The surface we are looking at is a patch of helices and loops, with nonpolar side chains interspersed among polar and charged ones. It belongs to our target, the UPF0435 protein F7732_14790 from Bacillaceae.

Here is the target: MNLSEKSTENVEYMIEKIKDKLKVLNMGAIKPSHFDEEMYEELRYLYDHIMKKDSFSPNEMQALAEELGNLRKV

And here is the starting design, a 74-residue minibinder: SINAVWLQLVAFFLMFQYYKDELARAKRALATGVYEPGDTEAGLIAIVAESKAALRDLSKDITILEKELHRLEN

Predicted structure:
């Protein structure tokens, strides 16, 4: 996978990998279709941050929800 | 608002996964006697009780929020 290339495929990939890492693959509220290429670099930065961490506290989970919400298309 | 409900739902679902993992870890440690650094039997018992309580409360809140989000989106 080459995330340096902005694409809808890469947006969907990153969202699915985030859901997998956070163990919410079955959560219907987070849909890859809620995200587009508009905020690509911001999404990639968040993706990299999430994939680097081993665990998240409840406060960090709240912050992640807010960051994901900010990255959704208008 | 839809955005406020979405954020709360995502945050609570992520917190639910956190407590689900903590409960499983604490139960496993108590059953096997294999403790991580910093664990005590009393601490693990407290984690079990606290995680169960959190999961009960979060489950109720998630159900309410899922219904509310569905209503607002339709």

The binder covers that patch with its first helix. Everything I say about binding, structures and outcomes alike, comes from computation rather than measurement. Each mutant is made from the best design so far, the incumbent, and its mutation is carried forward only when I say so.

We begin with M15K, at a methionine that only grazes the target's P58, M61 and Q62. In this variant, predicted recognition of the target is better, and it becomes the incumbent. Lysine lies against P58 and Q62 and hydrogen-bonds to Q62, so it probably helps by pairing a long stem with a polar tip.

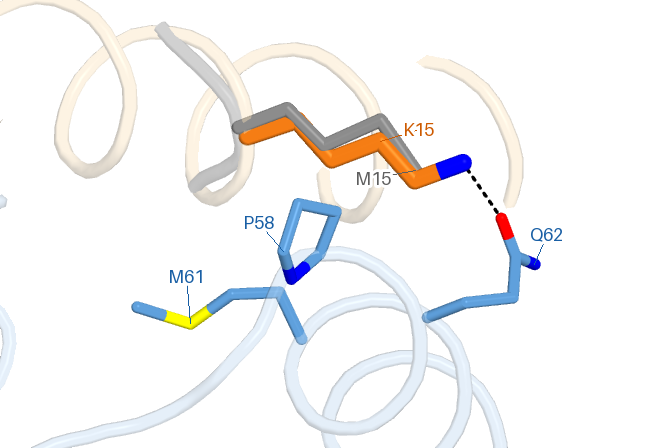
M15K beside target P58, M61 and Q62, with the old side chain gray, the new one orange and target residues blue. The close-ups each come from a single predicted structure, whose polar contacts are dashed; the text counts only contacts that most of the models share.

L14F changes a leucine nestled against the target's L22, V24 and M61. Under L14F, computed affinity holds steady. The ring keeps those partners and adds the target's I30, L64 and A65, so touching more residues need not mean a better design.

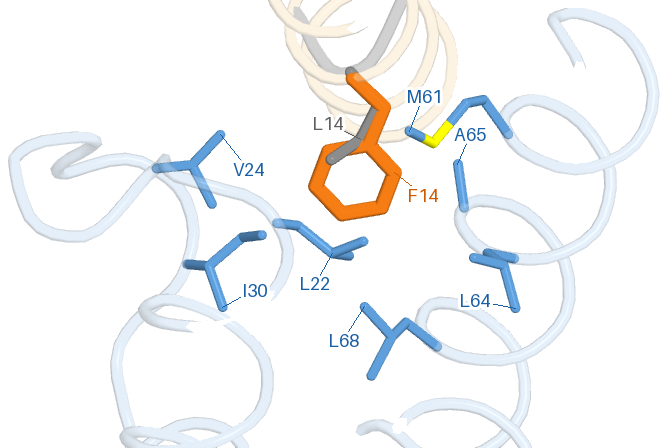
L14F among target L22, V24, I30, M61 and L64.

Y18Q replaces a tyrosine resting on the target's P58. Here's the takeaway: predicted binding deteriorates sharply. Glutamine still meets P58 and hydrogen-bonds to the target backbone at F56, but that apparently cannot replace an aromatic face against proline.

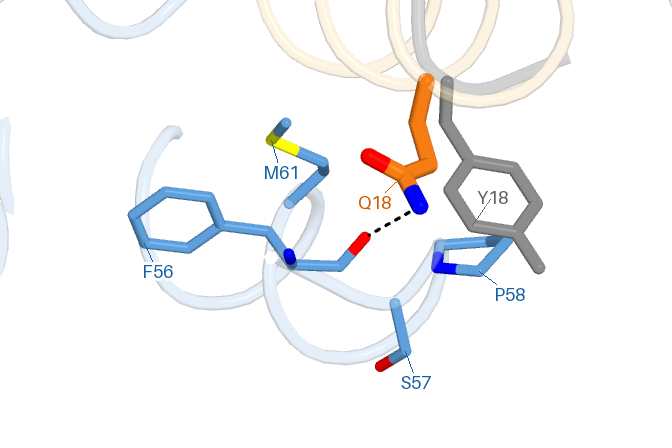
Y18Q with target F56, S57, P58 and M61.

L14Y puts tyrosine where leucine meets the target's L22, V24 and M61. In this variant, modelled recognition is far poorer, and no reliable binding arrangement emerges. Since phenylalanine is tolerated, the likely problem is burying a hydroxyl among nonpolar groups.

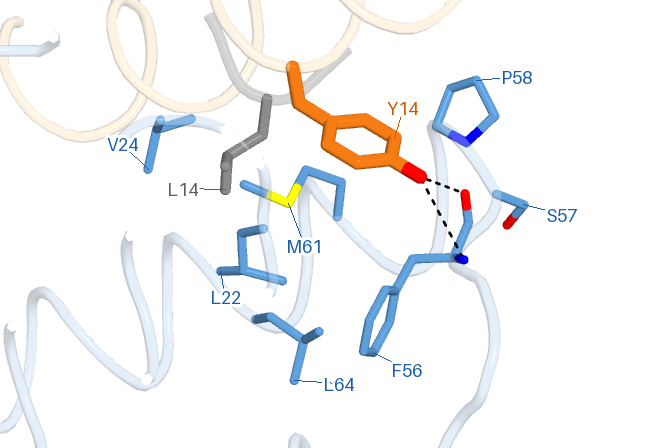
L14Y with target L22, V24, F56 and M61.

V34E alters a binder loop residue with no lasting hold on the target. Under V34E, expected affinity is about the same. Glutamate finds no regular partner either, which presumably explains the indifference.

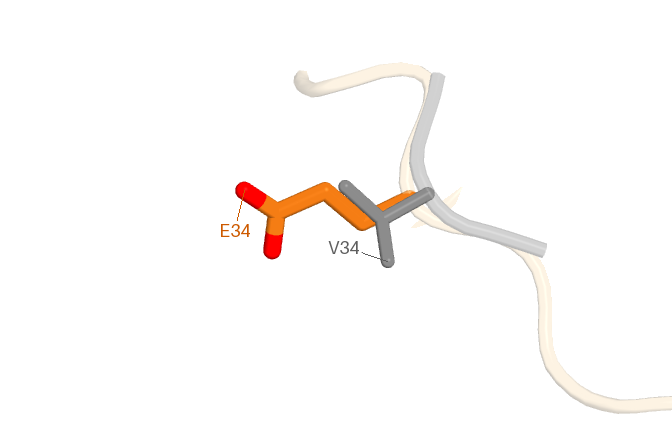
V34E, with no target residue near enough to draw.

Y19M replaces the other binder tyrosine lying on the target's P58. The takeaway is that predicted binding deteriorates. Methionine makes no consistent contact, and the binder's K15 loses its packing on P58 and its hydrogen bond to the target's Q62. The ring may help seat this stretch of helix.

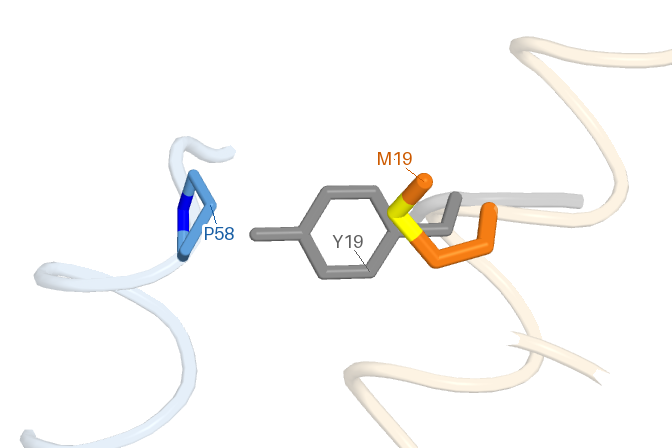
Y19M beside target P58.

L9Q changes a leucine that just brushes the target's M27 and A29. In the L9Q variant, computed recognition is much poorer. Glutamine still skims A29, and the contacts do not explain so large a drop.

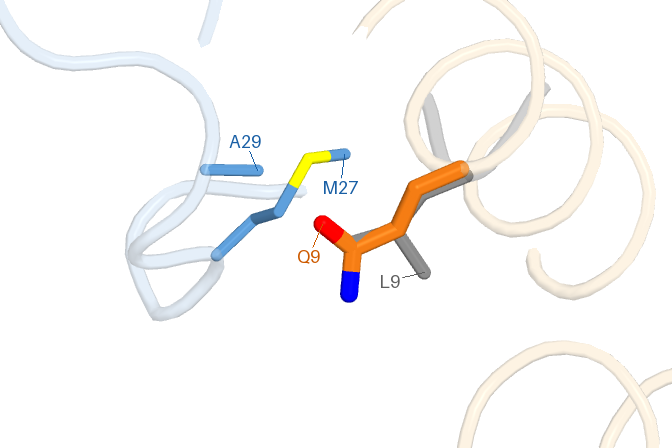
L9Q near target M27 and A29.

F13L trims a phenylalanine that sits against the target's V24 and M27. Under F13L, predicted affinity goes up, and we have a new incumbent. Leucine keeps only M27, while the binder's W6 shifts its packing from target A29 to H34, and the binder's L9 settles onto A29. Perhaps the smaller side chain lets the helix sit more comfortably.

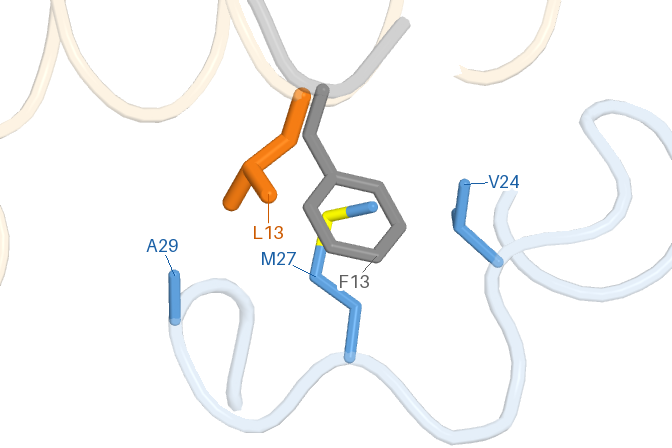
F13L with target V24, M27 and A29.

A11R lengthens an alanine tucked against the target's Q62. The takeaway here is that modelled binding deteriorates badly. Arginine reaches the target's A65 and forms a salt bridge with E66, but the binder's K15 loses its P58 packing and its hydrogen bond to Q62. The added bulk seems to cost more than the charge pair returns.

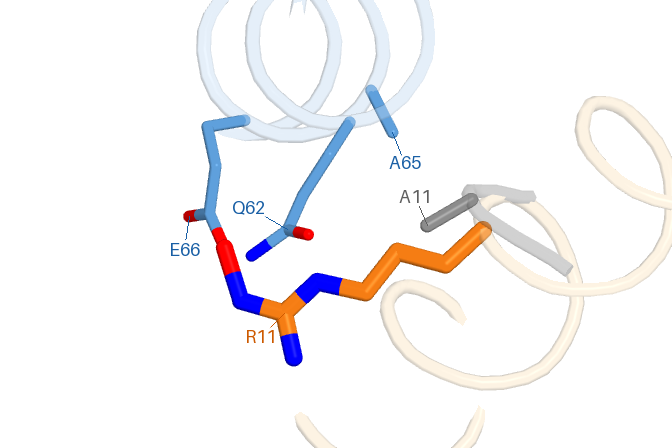
A11R with target Q62, A65 and E66.

L14I swaps the leucine on the target's L22, V24 and M61 for its isomer. In this variant, predicted recognition is far poorer, and the binder cannot be placed with confidence. Size and greasiness hardly change, so I suspect that branching next to the backbone fits badly here.

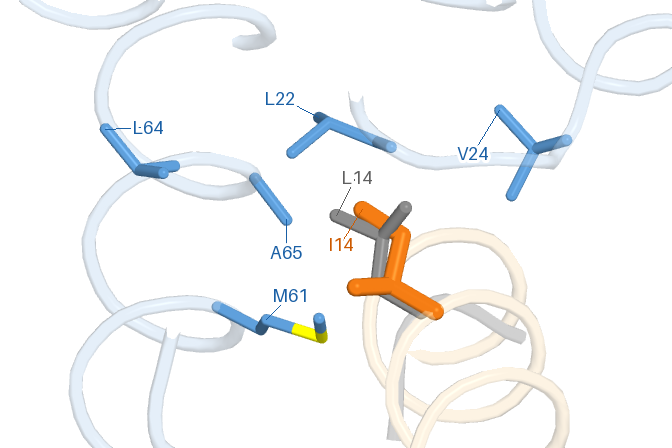
L14I among target L22, V24, M61, L64 and A65.

K15W replaces the lysine that lies on the target's P58 and hydrogen-bonds to Q62. Under K15W, computed affinity goes down steeply. Tryptophan contacts the target's P58 and M61 and bonds to the P58 backbone, but it lets go of Q62, as does the binder's A11. Abandoning Q62 is a plausible cause.

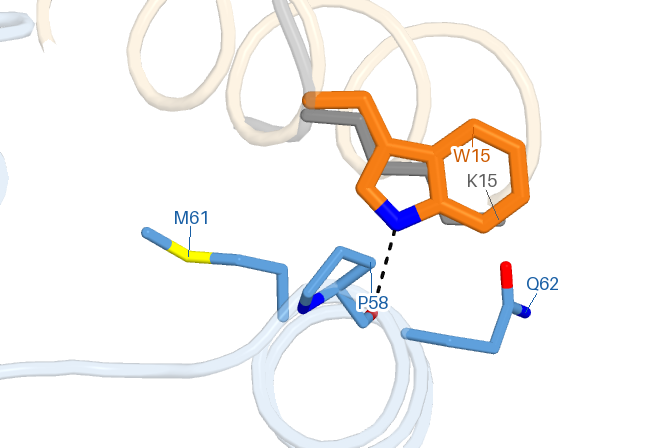
K15W beside target P58, M61 and Q62.

L14M puts a flexible chain in place of the leucine touching the target's L22, V24 and M61. Here's the takeaway: predicted binding holds steady. Methionine keeps L22 and M61 and trades V24 for A65, apparently a fair exchange of nonpolar contact.

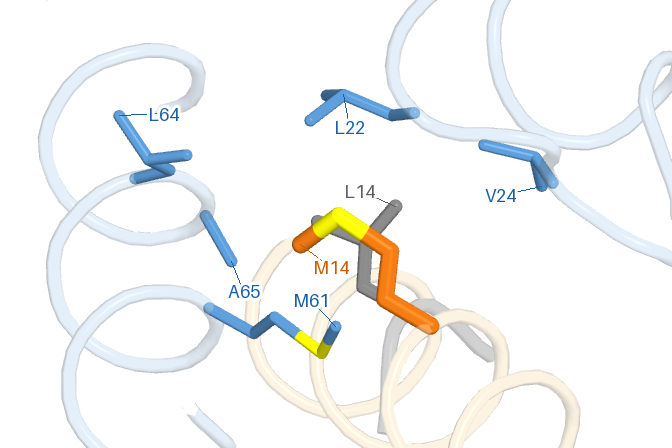
L14M among target L22, V24, M61, L64 and A65.

K15N shortens the lysine spanning the target's P58 and Q62. In the K15N variant, modelled recognition is much poorer. Asparagine retains only P58, and the binder's W6 slips off the target's I30 and H34. Polarity without reach seems insufficient at this position.

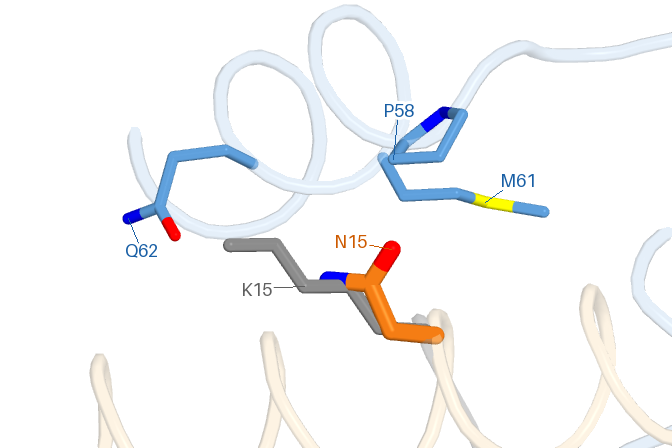
K15N beside target P58, M61 and Q62.

L14A cuts the leucine facing the target's L22, V24 and M61 down to a methyl group. Under L14A, expected affinity plunges, with no trustworthy model of the complex. Alanine is probably too small to fill the space between those side chains.

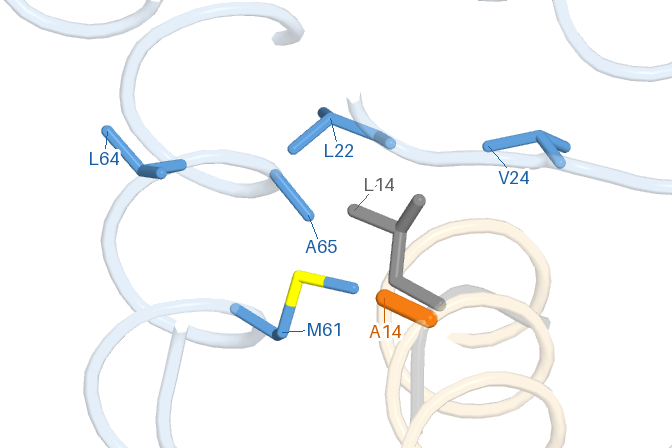
L14A with target L22, V24, M61, L64 and A65.

L7T changes a leucine leaning on the target's E66. The takeaway for L7T is that predicted binding improves, making this mutant the incumbent. Threonine stays on E66, and hydrogen bonds appear from binder Q8 to target Q62 and from binder N3 to the backbone of target G69. A smaller, polar residue may suit the charged neighbor and let those bonds form.

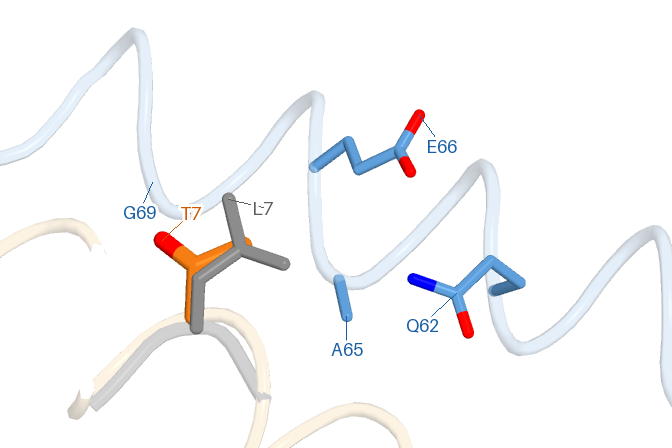
L7T with target Q62, A65, E66 and G69.

L9F enlarges a leucine that now only skims the target's A29. In this variant, computed recognition is intact. Phenylalanine rests more fully on A29, to no clear benefit. Taken with L9Q, this suggests that nonpolar character matters more here than closer contact.

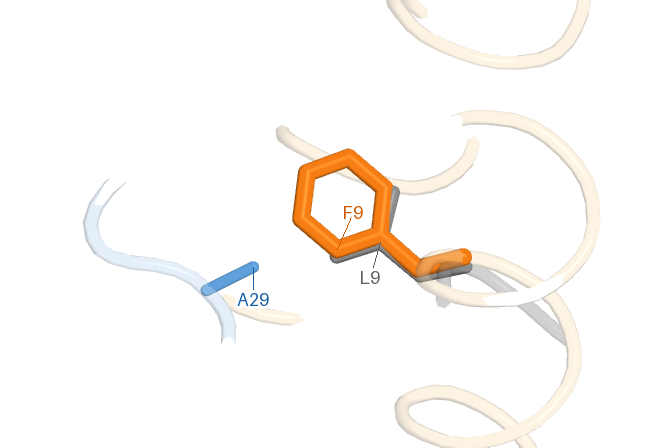
L9F beside target A29.

L14S brings serine to the leucine's place against the target's L22, V24 and M61. Under L14S, predicted affinity falls a long way. Serine touches only M61, and is likely both too short and too polar for this cluster.

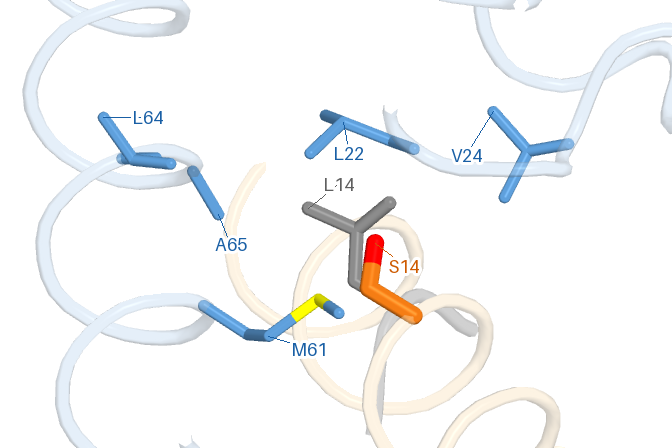
L14S among target L22, V24, M61, L64 and A65.

W6Y replaces a tryptophan that hydrogen-bonds to the target's A29 backbone and lies against its I30, H34, F35, L68, G69 and R72. The takeaway is that modelled binding deteriorates. Tyrosine touches A29, H34 and R72 but gives up the rest, including the hydrogen bond. The broader indole and its NH appear to match this site better.

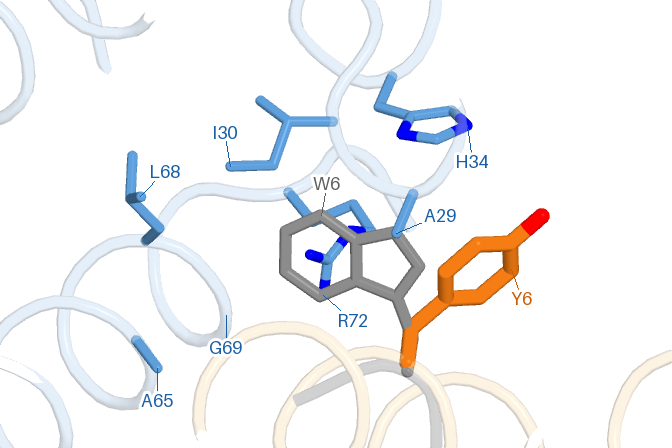
W6Y with target A29, I30, H34, L68, G69 and R72.

A11H adds a ring to the alanine beside the target's Q62. In the A11H variant, predicted recognition is poorer. Histidine still touches Q62, but the binder's Q8 and K15 both lose their hydrogen bonds to it. As with arginine, a larger residue seems to disturb its neighbors.

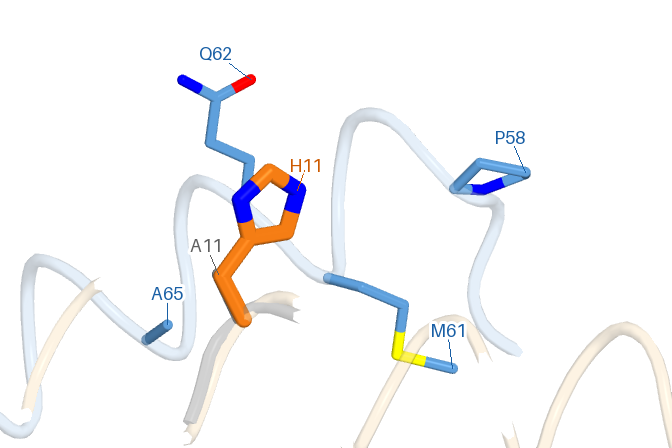
A11H with target P58, M61, Q62 and A65.

The best design of the series therefore carries M15K, F13L and L7T. It is predicted to bind far better than the start, and its interface is modelled with confidence.

Here is its sequence: SINAVWTQLVAFLLKFQYYKDELARAKRALATGVYEPGDTEAGLIAIVAESKAALRDLSKDITILEKELHRLEN

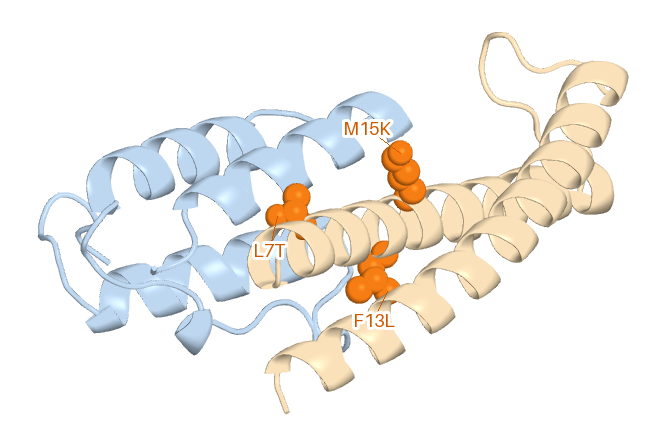
The final complex, with the target pale blue, the binder pale orange, and the side chains from L7T, F13L and M15K as orange spheres.

So what does this target want? The predictions favor a helix with two nonpolar anchors. One is tryptophan at binder position 6, spread between the target's I30, H34 and L68 and bonded to its A29 backbone. The other is position 14, facing the target's L22, V24 and M61, where leucine, methionine and phenylalanine serve about equally. Avoid small, hydroxyl-bearing or beta-branched residues there.

Around the target's P58, the predictions favor tyrosines at binder positions 18 and 19. Around its Q62, they favor lysine at binder position 15, long enough to hydrogen-bond, with a small alanine at 11 leaving it room. Elsewhere on the binder, they prefer threonine to leucine at 7, leucine to phenylalanine at 13, and a nonpolar residue at 9. And be wary of adding bulk near the target's Q62, even when it brings a new salt bridge or hydrogen bond.